Our target is a chemoreceptor zinc-binding domain-containing protein from an unclassified Sulfurovum, possibly just one domain of it.

Here is the target sequence: MTREELLKSLSDAKDLHFANNRRIHSIVRNRAFIHRPPVADVSQCQFDKWLRSDSIIEKVVGSIFYGDLLTLHNKWHNVYLNIYYSFFENQKLTELLEKIDQSEKEKEIEKLTEKMSKIKFKLTPLDEEKIKTLLSDLEKISNQIKSTIESCERKINATSSSLFDKPK

And here is our starting design, an 86-residue minibinder: GSSNLRPGQISPVKLKVQLKYVRKQPDATKDDYIFAFDLLKEQIEAAGDDKEYLKGVKDVIKEDIKHLEAAGKTELVEILKKILAQ

Structure prediction before any mutation:
């Protein structure tokens, strides 16, 4: 793996985490209908798989930063799992998403999205405060992941070229 | 069924409806638009060597640029232009 490939993988992972936060936020606010929520189980997450399969990253960034990435990413998924069970395991929503997936007709899809927009998660004032706290926790953890990735990027740039494959 | 879509590909019609849905929301935030743009970026990558699918996704982007230009949303237009160019 070249230095540039490692840096690109970390930059893509950083962008993906903020994209996932936006997706969760838009779904919870009932502004998204088309895409299912991000994968909840950390063991099925592409970033976790990449971290655990790439032996070069730990060698370059050291066990502390590598361990921090693993720990923070798992914590992110644990918080997200609470949101997932509260909002995304909904039989009516799942049935509408299946109908949308099966349709190729723009007017039909628009009618189904109107039905989805009228699905109200049962939120009390306490439940609304709980979801605000969980979304805030996700943002905080995502910022910690970003900061750790940026530290990893600095360490990768400072590392001897002998640890990386040579560009052709 | 009508799907010639590869795994992970979203029909361009569905992408179009998602973009239209956000545009119809008078209180949509910048993050609501960026969420929809994230889907477009993911789908360009999901196209791989599927040139017909890629053209379908790019056509949806070009149409949304026209709507956003007409609405004066210059920052969002620049983001979509960067996605279109990748």
């Amino acid at each position: 793996m070249t230095r540039e490939e490692l840096l690109k993988s970390l930059s893509d992972a950083k962008d993906l985490h903020f994209a996932n936060n936006r997706r969760i936020h838009s779904i919870v606010r009932n502004r998204a209908f088309i895409h299912r929520p991000p994968v909840a189980d950390v063991s099925q997450c592409q970033f976790d798989k990449w971290l655990r399969s790439d032996s070069i990253i730990e060698k370059v960034v050291g066990s502390i930063f590598y361990g921090d990435l693993l720990t923070l990413h798992n914590k992110w998924h644990n918080v997200y799992l609470n949101i997932y069970y509260s909002f995304f395991e909904n039989q009516k929503l799942t049935e509408l998403l299946e109908k949308i997936d099966q349709s190729e007709k723009e007017k039909e899809i628009e009618k189904l999205t109107e039905k989805m927009s009228k699905i109200k998660f049962k939120l009390t004032p306490l439940d609304e405060e709980k979801i605000k706290t969980l979304l805030s926790d996700l943002e905080k953890i995502s910022n910690q992941i970003k900061s750790t990735i940026e530290s990893c990027e600095r360490k990768i740039n400072a590392t001897s070229s002998s640890l990386f494959d040579k560009p052709k | 069924g009508s799907s010639n879509l590869r795994p992970g590909q979203i029909s361009p019609v569905k992408l179009k409806v998602q973009l239209k849905y956000v545009r119809k929301q008078p209180d949509a935030t910048k993050d609501d638009y960026i969420f929809a743009f994230d889907l477009l970026k993911e789908q360009i990558e999901a196209a791989g060597d599927d040139k017909e699918y890629l053209k379908g996704v790019k056509d949806v982007i070009k149409e949304d640029i026209k709507h956003l230009e007409a609405a004066g949303k210059t920052e969002l237009v620049e983001i979509l232009k960067k996605i279109l160019a990748q």

The site on the target has a helical stretch carrying Arg22 and Arg23, a loop containing Ile34 and His35, and a helical region around Glu106, Ile109 and Glu110. The binder meets it mainly with its first two helices. Every structure and effect on binding here is a computed estimate, and none has been measured.

## Variant 1: V13L

Compared with the starting design, V13L ranks about equally for predicted binding. In the binder's first helix, Val13 rests against target Glu106. The longer leucine also reaches Glu104 and Ile109, but binder Tyr21 loses touch with target Ser117. Perhaps these changes cancel. We keep valine.

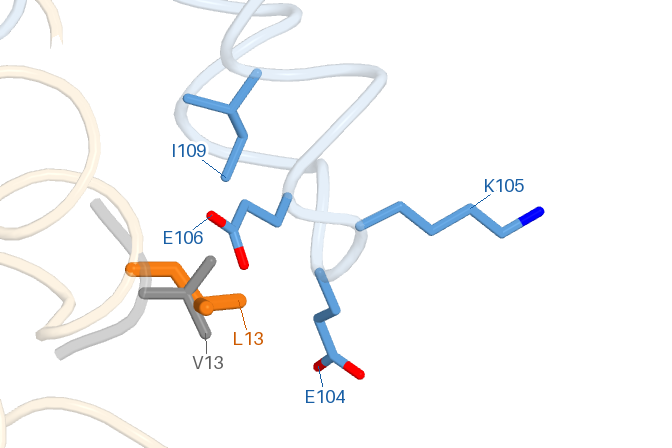
V13L near target Glu104, Glu106 and Ile109, with the old side chain gray, the new one orange and target residues blue. Dashes in these pictures mark polar contacts in a single prediction; a bond that most other predictions lack is treated as absent in the text.

## Variant 2: T29I

We drop T29I, which is predicted to bind far worse. The binder's loop residue Thr29 has no steady target contact, and with isoleucine there, the binder has no reliable placement. The contacts do not explain why.

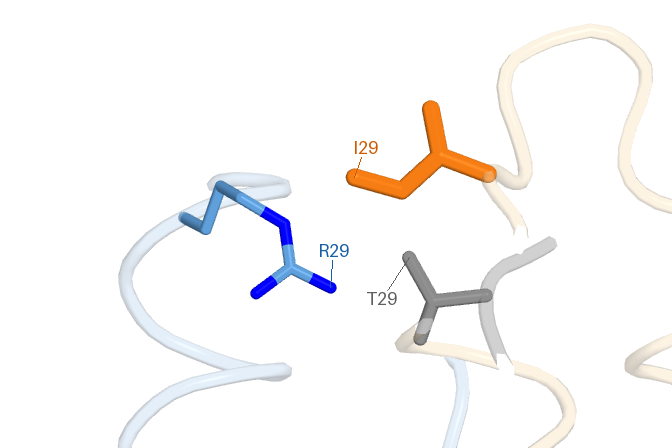
T29I beside target Arg29.

## Variant 3: R6K

R6K improves predicted binding. Both side chains are positive, and neither steadily touches the target from this binder loop. Elsewhere, binder Gln25 now meets target Arg31, so the benefit may be indirect. This becomes the current lead.

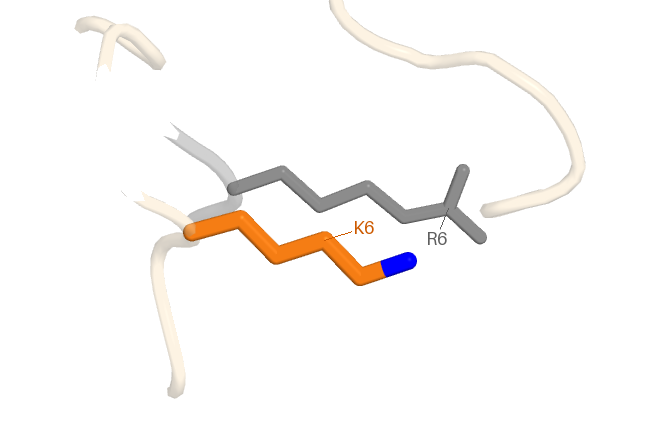
R6K, with no target residue close enough to draw.

## Variant 4: V17K, Y21L, Q25D, E42D

The computed change for V17K, Y21L, Q25D and E42D together is a large decrease in binding. In the lead, binder Val17 nestles against target Phe33 and Ile109, while binder Tyr21 and Gln25 touch target Arg31. Binder Glu42 forms a salt bridge with target Arg23. The variant has no convincing pose. Burying lysine among hydrophobic groups could be costly, but we cannot separate the mutations.

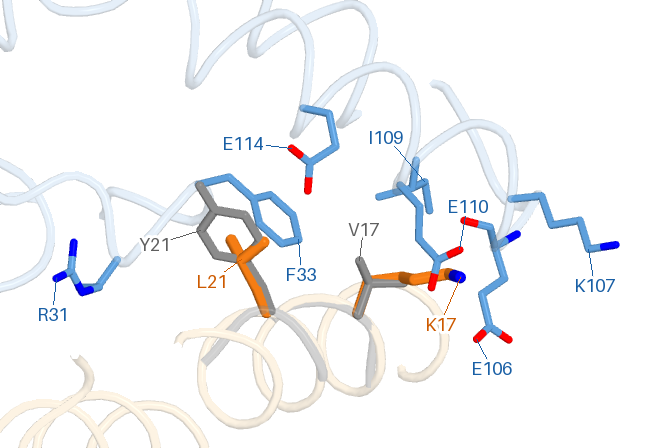
Y21L and V17K laid onto the earlier pose, near target Arg31, Phe33 and Ile109.

## Variant 5: V13Q, V17Q, Q18R, F35S

With V13Q, V17Q, Q18R and F35S, the binder's modelled hold is far weaker, and its placement is uncertain. Both first-helix valines turn polar, and the second helix loses a ring that touches target Arg23, Ser26 and Ala32. Binder Gln18 normally hydrogen-bonds to the backbone of target Arg31, Phe33 and Ile34, where arginine may fit poorly. Any of these could contribute.

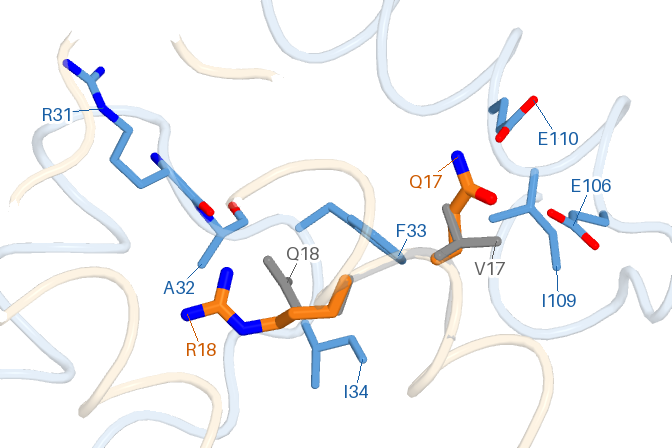
Q18R and V17Q laid onto the earlier pose, near target Phe33, Ile34 and Ile109.

## Variant 6: D38W

Against the current lead, D38W ranks lower for predicted binding. Asp38, in the binder's second helix, forms a salt bridge with target Arg22. Tryptophan lies against Ala19 instead, and that nonpolar contact apparently cannot replace the charge pair.

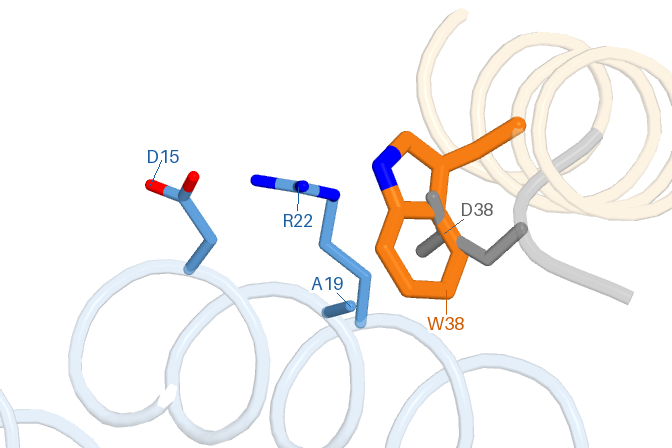
D38W near target Asp15, Ala19 and Arg22.

## Variant 7: G8K, Q9R, V17K, Y21K

The G8K, Q9R, V17K and Y21K variant is one to discard, with far worse predicted binding and no dependable pose. Binder Gly8 and Gln9 lie beside target Arg36, while binder Val17 and Tyr21 cover target Phe33. Making all four positive could both repel the arginine and spoil hydrophobic packing.

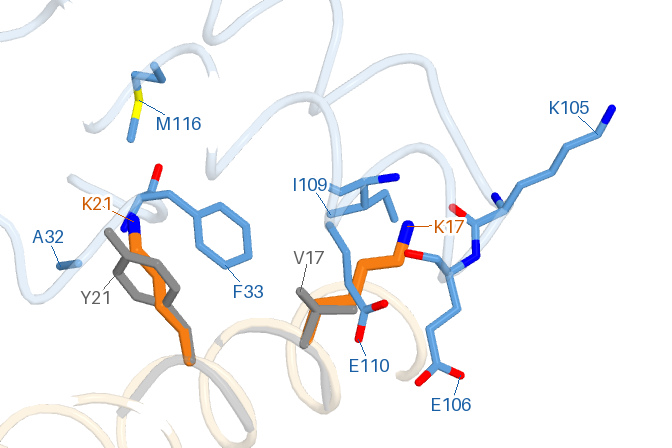
Y21K and V17K laid onto the earlier pose, near target Phe33, Ile109 and Glu110.

## Variant 8: Y21A

Y21A weakens predicted binding. Binder Tyr21 presses against target Arg31 and Phe33 and hydrogen-bonds to the backbone of Asn30. Alanine only grazes Ala32 and Thr113, and binder Gln18 and Phe35 also lose contacts. This first-helix position seems to need more reach than a methyl group offers.

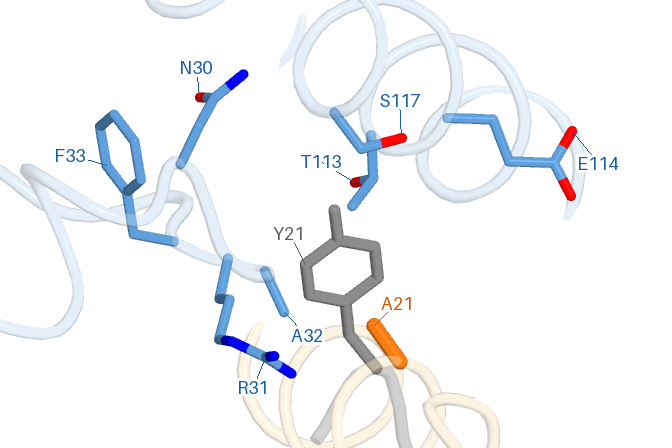
Y21A near target Asn30, Arg31, Phe33 and Thr113.

## Variant 9: I10V, K16E, V17A, Y21T

For I10V, K16E, V17A and Y21T, predicted binding falls sharply, and no clear pose emerges. Binder Ile10, which touches target Ile34 and Arg36, gets smaller, as do binder Val17 and Tyr21. Binder Lys16, the salt-bridge partner of target Glu106, reverses charge. Lost packing and repulsion are both plausible causes.

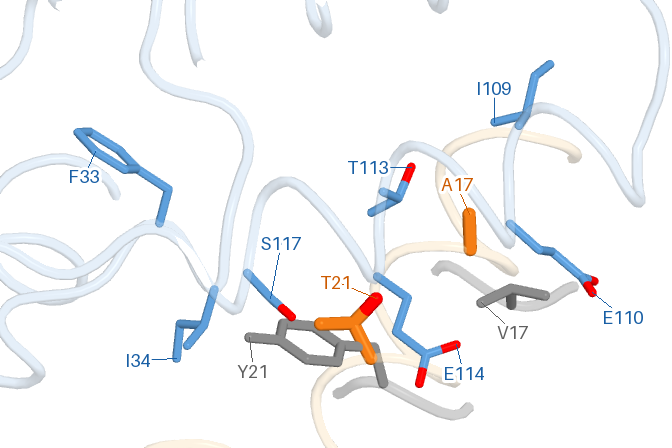
Y21T and V17A near target Phe33, Ile109 and Thr113.

## Variant 10: F35S

With F35S alone, the binder's predicted hold is stronger. In the second helix, Phe35 contacts target Arg23, Ser26 and Ala32. Serine meets Arg22 instead, and binder Leu39 now reaches target Arg23. A small polar side chain may let the helix settle better against this charged surface. This mutation belonged to variant 5, so a group's result need not describe each member. It now joins R6K in the current lead.

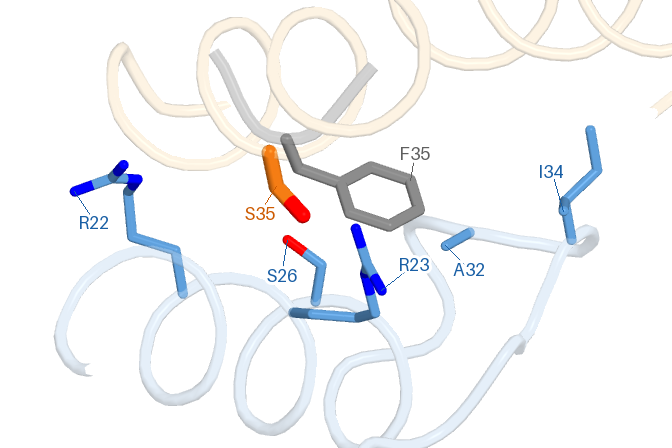
F35S near target Arg22, Arg23, Ser26 and Ala32.

## Variant 11: L39I

L39I ranks below the current lead for predicted binding. Binder Leu39 touches target Arg23 and Ile34, whereas isoleucine trades both for His35. Isoleucine branches closer to the backbone, a shape that may suit this spot on the second helix less well.

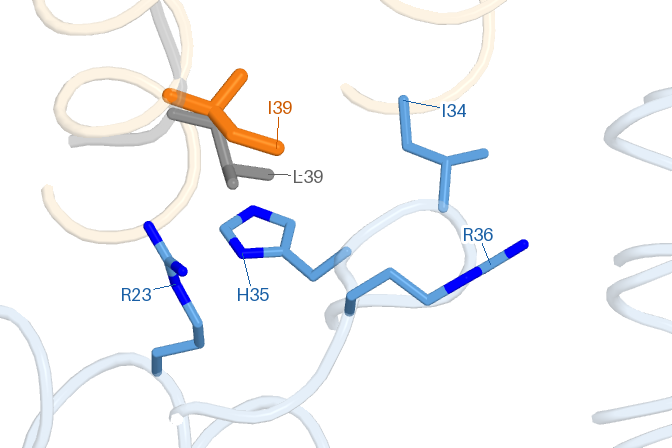
L39I near target Arg23, Ile34 and His35.

## Variant 12: D27P, D31Y, E42D, Q43H

We set aside D27P, D31Y, E42D and Q43H, since predicted binding is far worse and the placement unreliable. In the lead, binder Asp27, Asp31 and Glu42 meet target Arg31, Arg22 and Arg23 respectively, and binder Gln43 brushes target Arg36. Removing two acids and shortening another probably matches these arginines poorly, though no mutation is isolated.

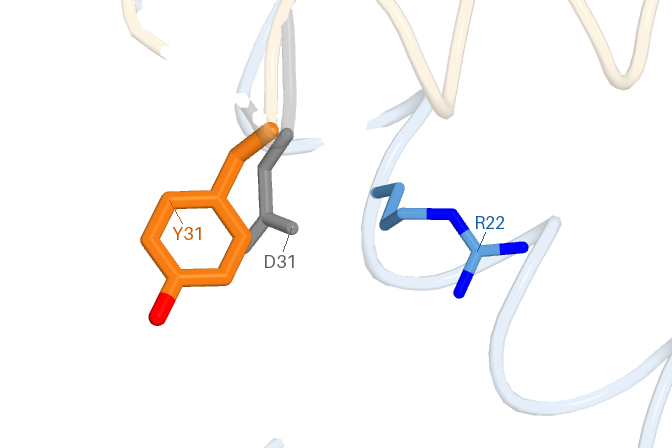
D31Y laid onto the earlier pose, beside target Arg22.

## Variant 13: L15E, Q18Y, D27Q, D32Y

Together, L15E, Q18Y, D27Q and D32Y greatly weaken predicted binding, leaving no credible pose. Binder Leu15 only skims target Ile34, but the others do more. Binder Gln18 hydrogen-bonds to the target's loop backbone, and binder Asp27 and Asp32 pair with target Arg31, with Asp32 also engaging Arg29. Disrupting this polar network may explain the result.

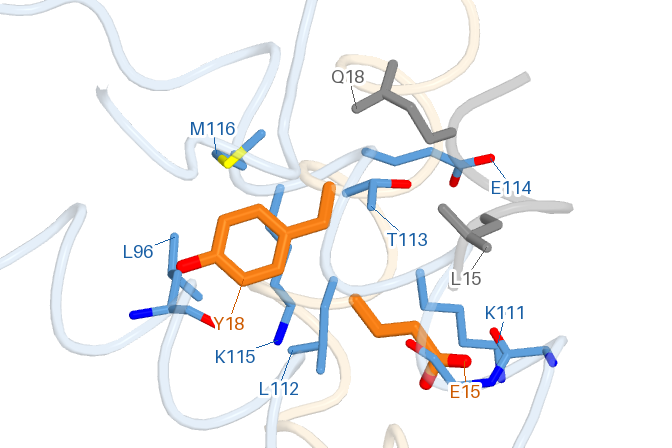
Q18Y and L15E laid onto the earlier pose, with target Glu108, Lys111 and Leu112 among the residues drawn.

## Variant 14: G8R

The expected effect of G8R is a decrease in binding. In the binder's opening loop, Gly8 makes a backbone hydrogen bond to target Arg36. Arginine gains a salt bridge with target Asp101 but puts positive charge near Arg36. Binder Gln18, Lys20 and Leu39 also lose contacts, while new ones form with target His35. Repulsion and rearrangement may outweigh the new bridge.

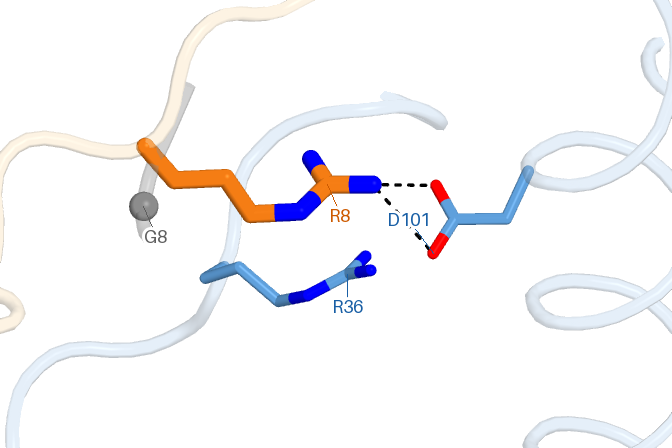
G8R near target Arg36 and Asp101.

## Variant 15: T29I

With T29I on the current lead, the modelled hold is stronger. Binder Thr29 hardly reaches target Arg29, while isoleucine packs against it, plausibly along its hydrocarbon stem. The pose shifts, bringing binder Lys14 to target Ile109 and binder Tyr21 to target Ile34. Binder Gln18 gives up several contacts and gains a hydrogen bond to target His35.

The same mutation fared badly before R6K and F35S were present, so its effect appears to depend on context. This time we keep it.

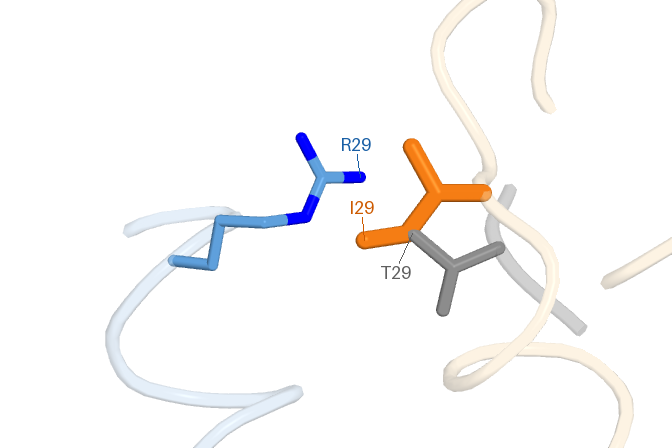
T29I beside target Arg29.

## Variant 16: Y21H, I34V, H67N, T74P

Set against the current lead, Y21H, I34V, H67N and T74P together rank higher for predicted binding. Binder His21 retains tyrosine's packing with target Ile34, Thr113 and Ser117 and adds Glu114, but loses the hydrogen bond to Ser117. Binder Val34 still touches target Arg22. Positions 67 and 74, in the binder's third and fourth helices, have no steady target contact before or after. We keep all four without being able to credit any one.

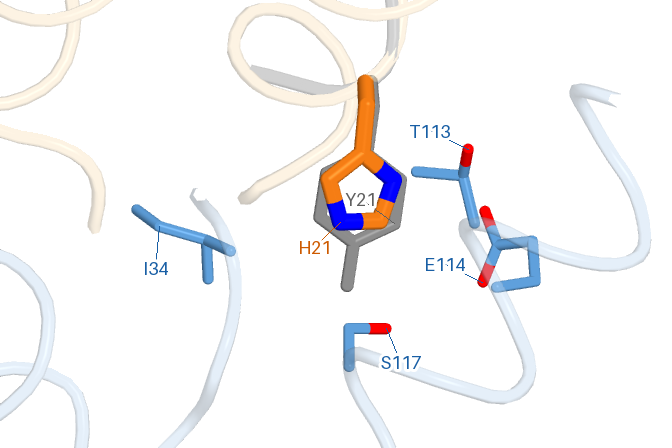
Y21H near target Ile34, Thr113, Glu114 and Ser117.

## What this target wants

The best design overall carries R6K, Y21H, T29I, I34V, F35S, H67N and T74P. It has a confidently modelled interface and far better predicted binding than the start.

Its sequence is: GSSNLKPGQISPVKLKVQLKHVRKQPDAIKDDYVSAFDLLKEQIEAAGDDKEYLKGVKDVIKEDIKNLEAAGKPELVEILKKILAQ

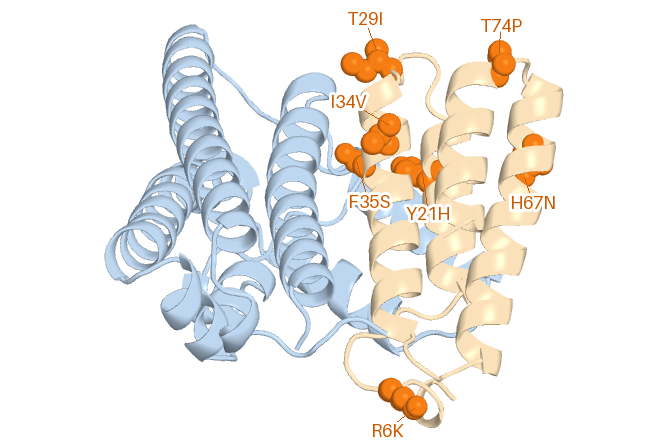
The final complex, with the target pale blue, the binder pale orange and the changed side chains as orange spheres.

On the binder's first helix, the predictions favor a ring at position 21, with alanine falling short. The best design also keeps hydrophobic Val17 against target Ile109 and Gln18 hydrogen-bonded to the loop at target Ile34 and His35, although those two were changed only in groups. Binder Lys16, Lys20 and Lys24 pair with target Glu106, Glu110 and Glu114.

Facing the target's arginines, the predictions favor acids, with binder Asp38 at target Arg22 and, less directly tested, binder Asp32 at target Arg29. They also favor small, polar serine at binder position 35, leucine over isoleucine at 39 and, in the later background, isoleucine at 29.

They argue against trading the Asp38 salt bridge for bulk, placing arginine beside target Arg36, or stripping several packing or charged contacts at once.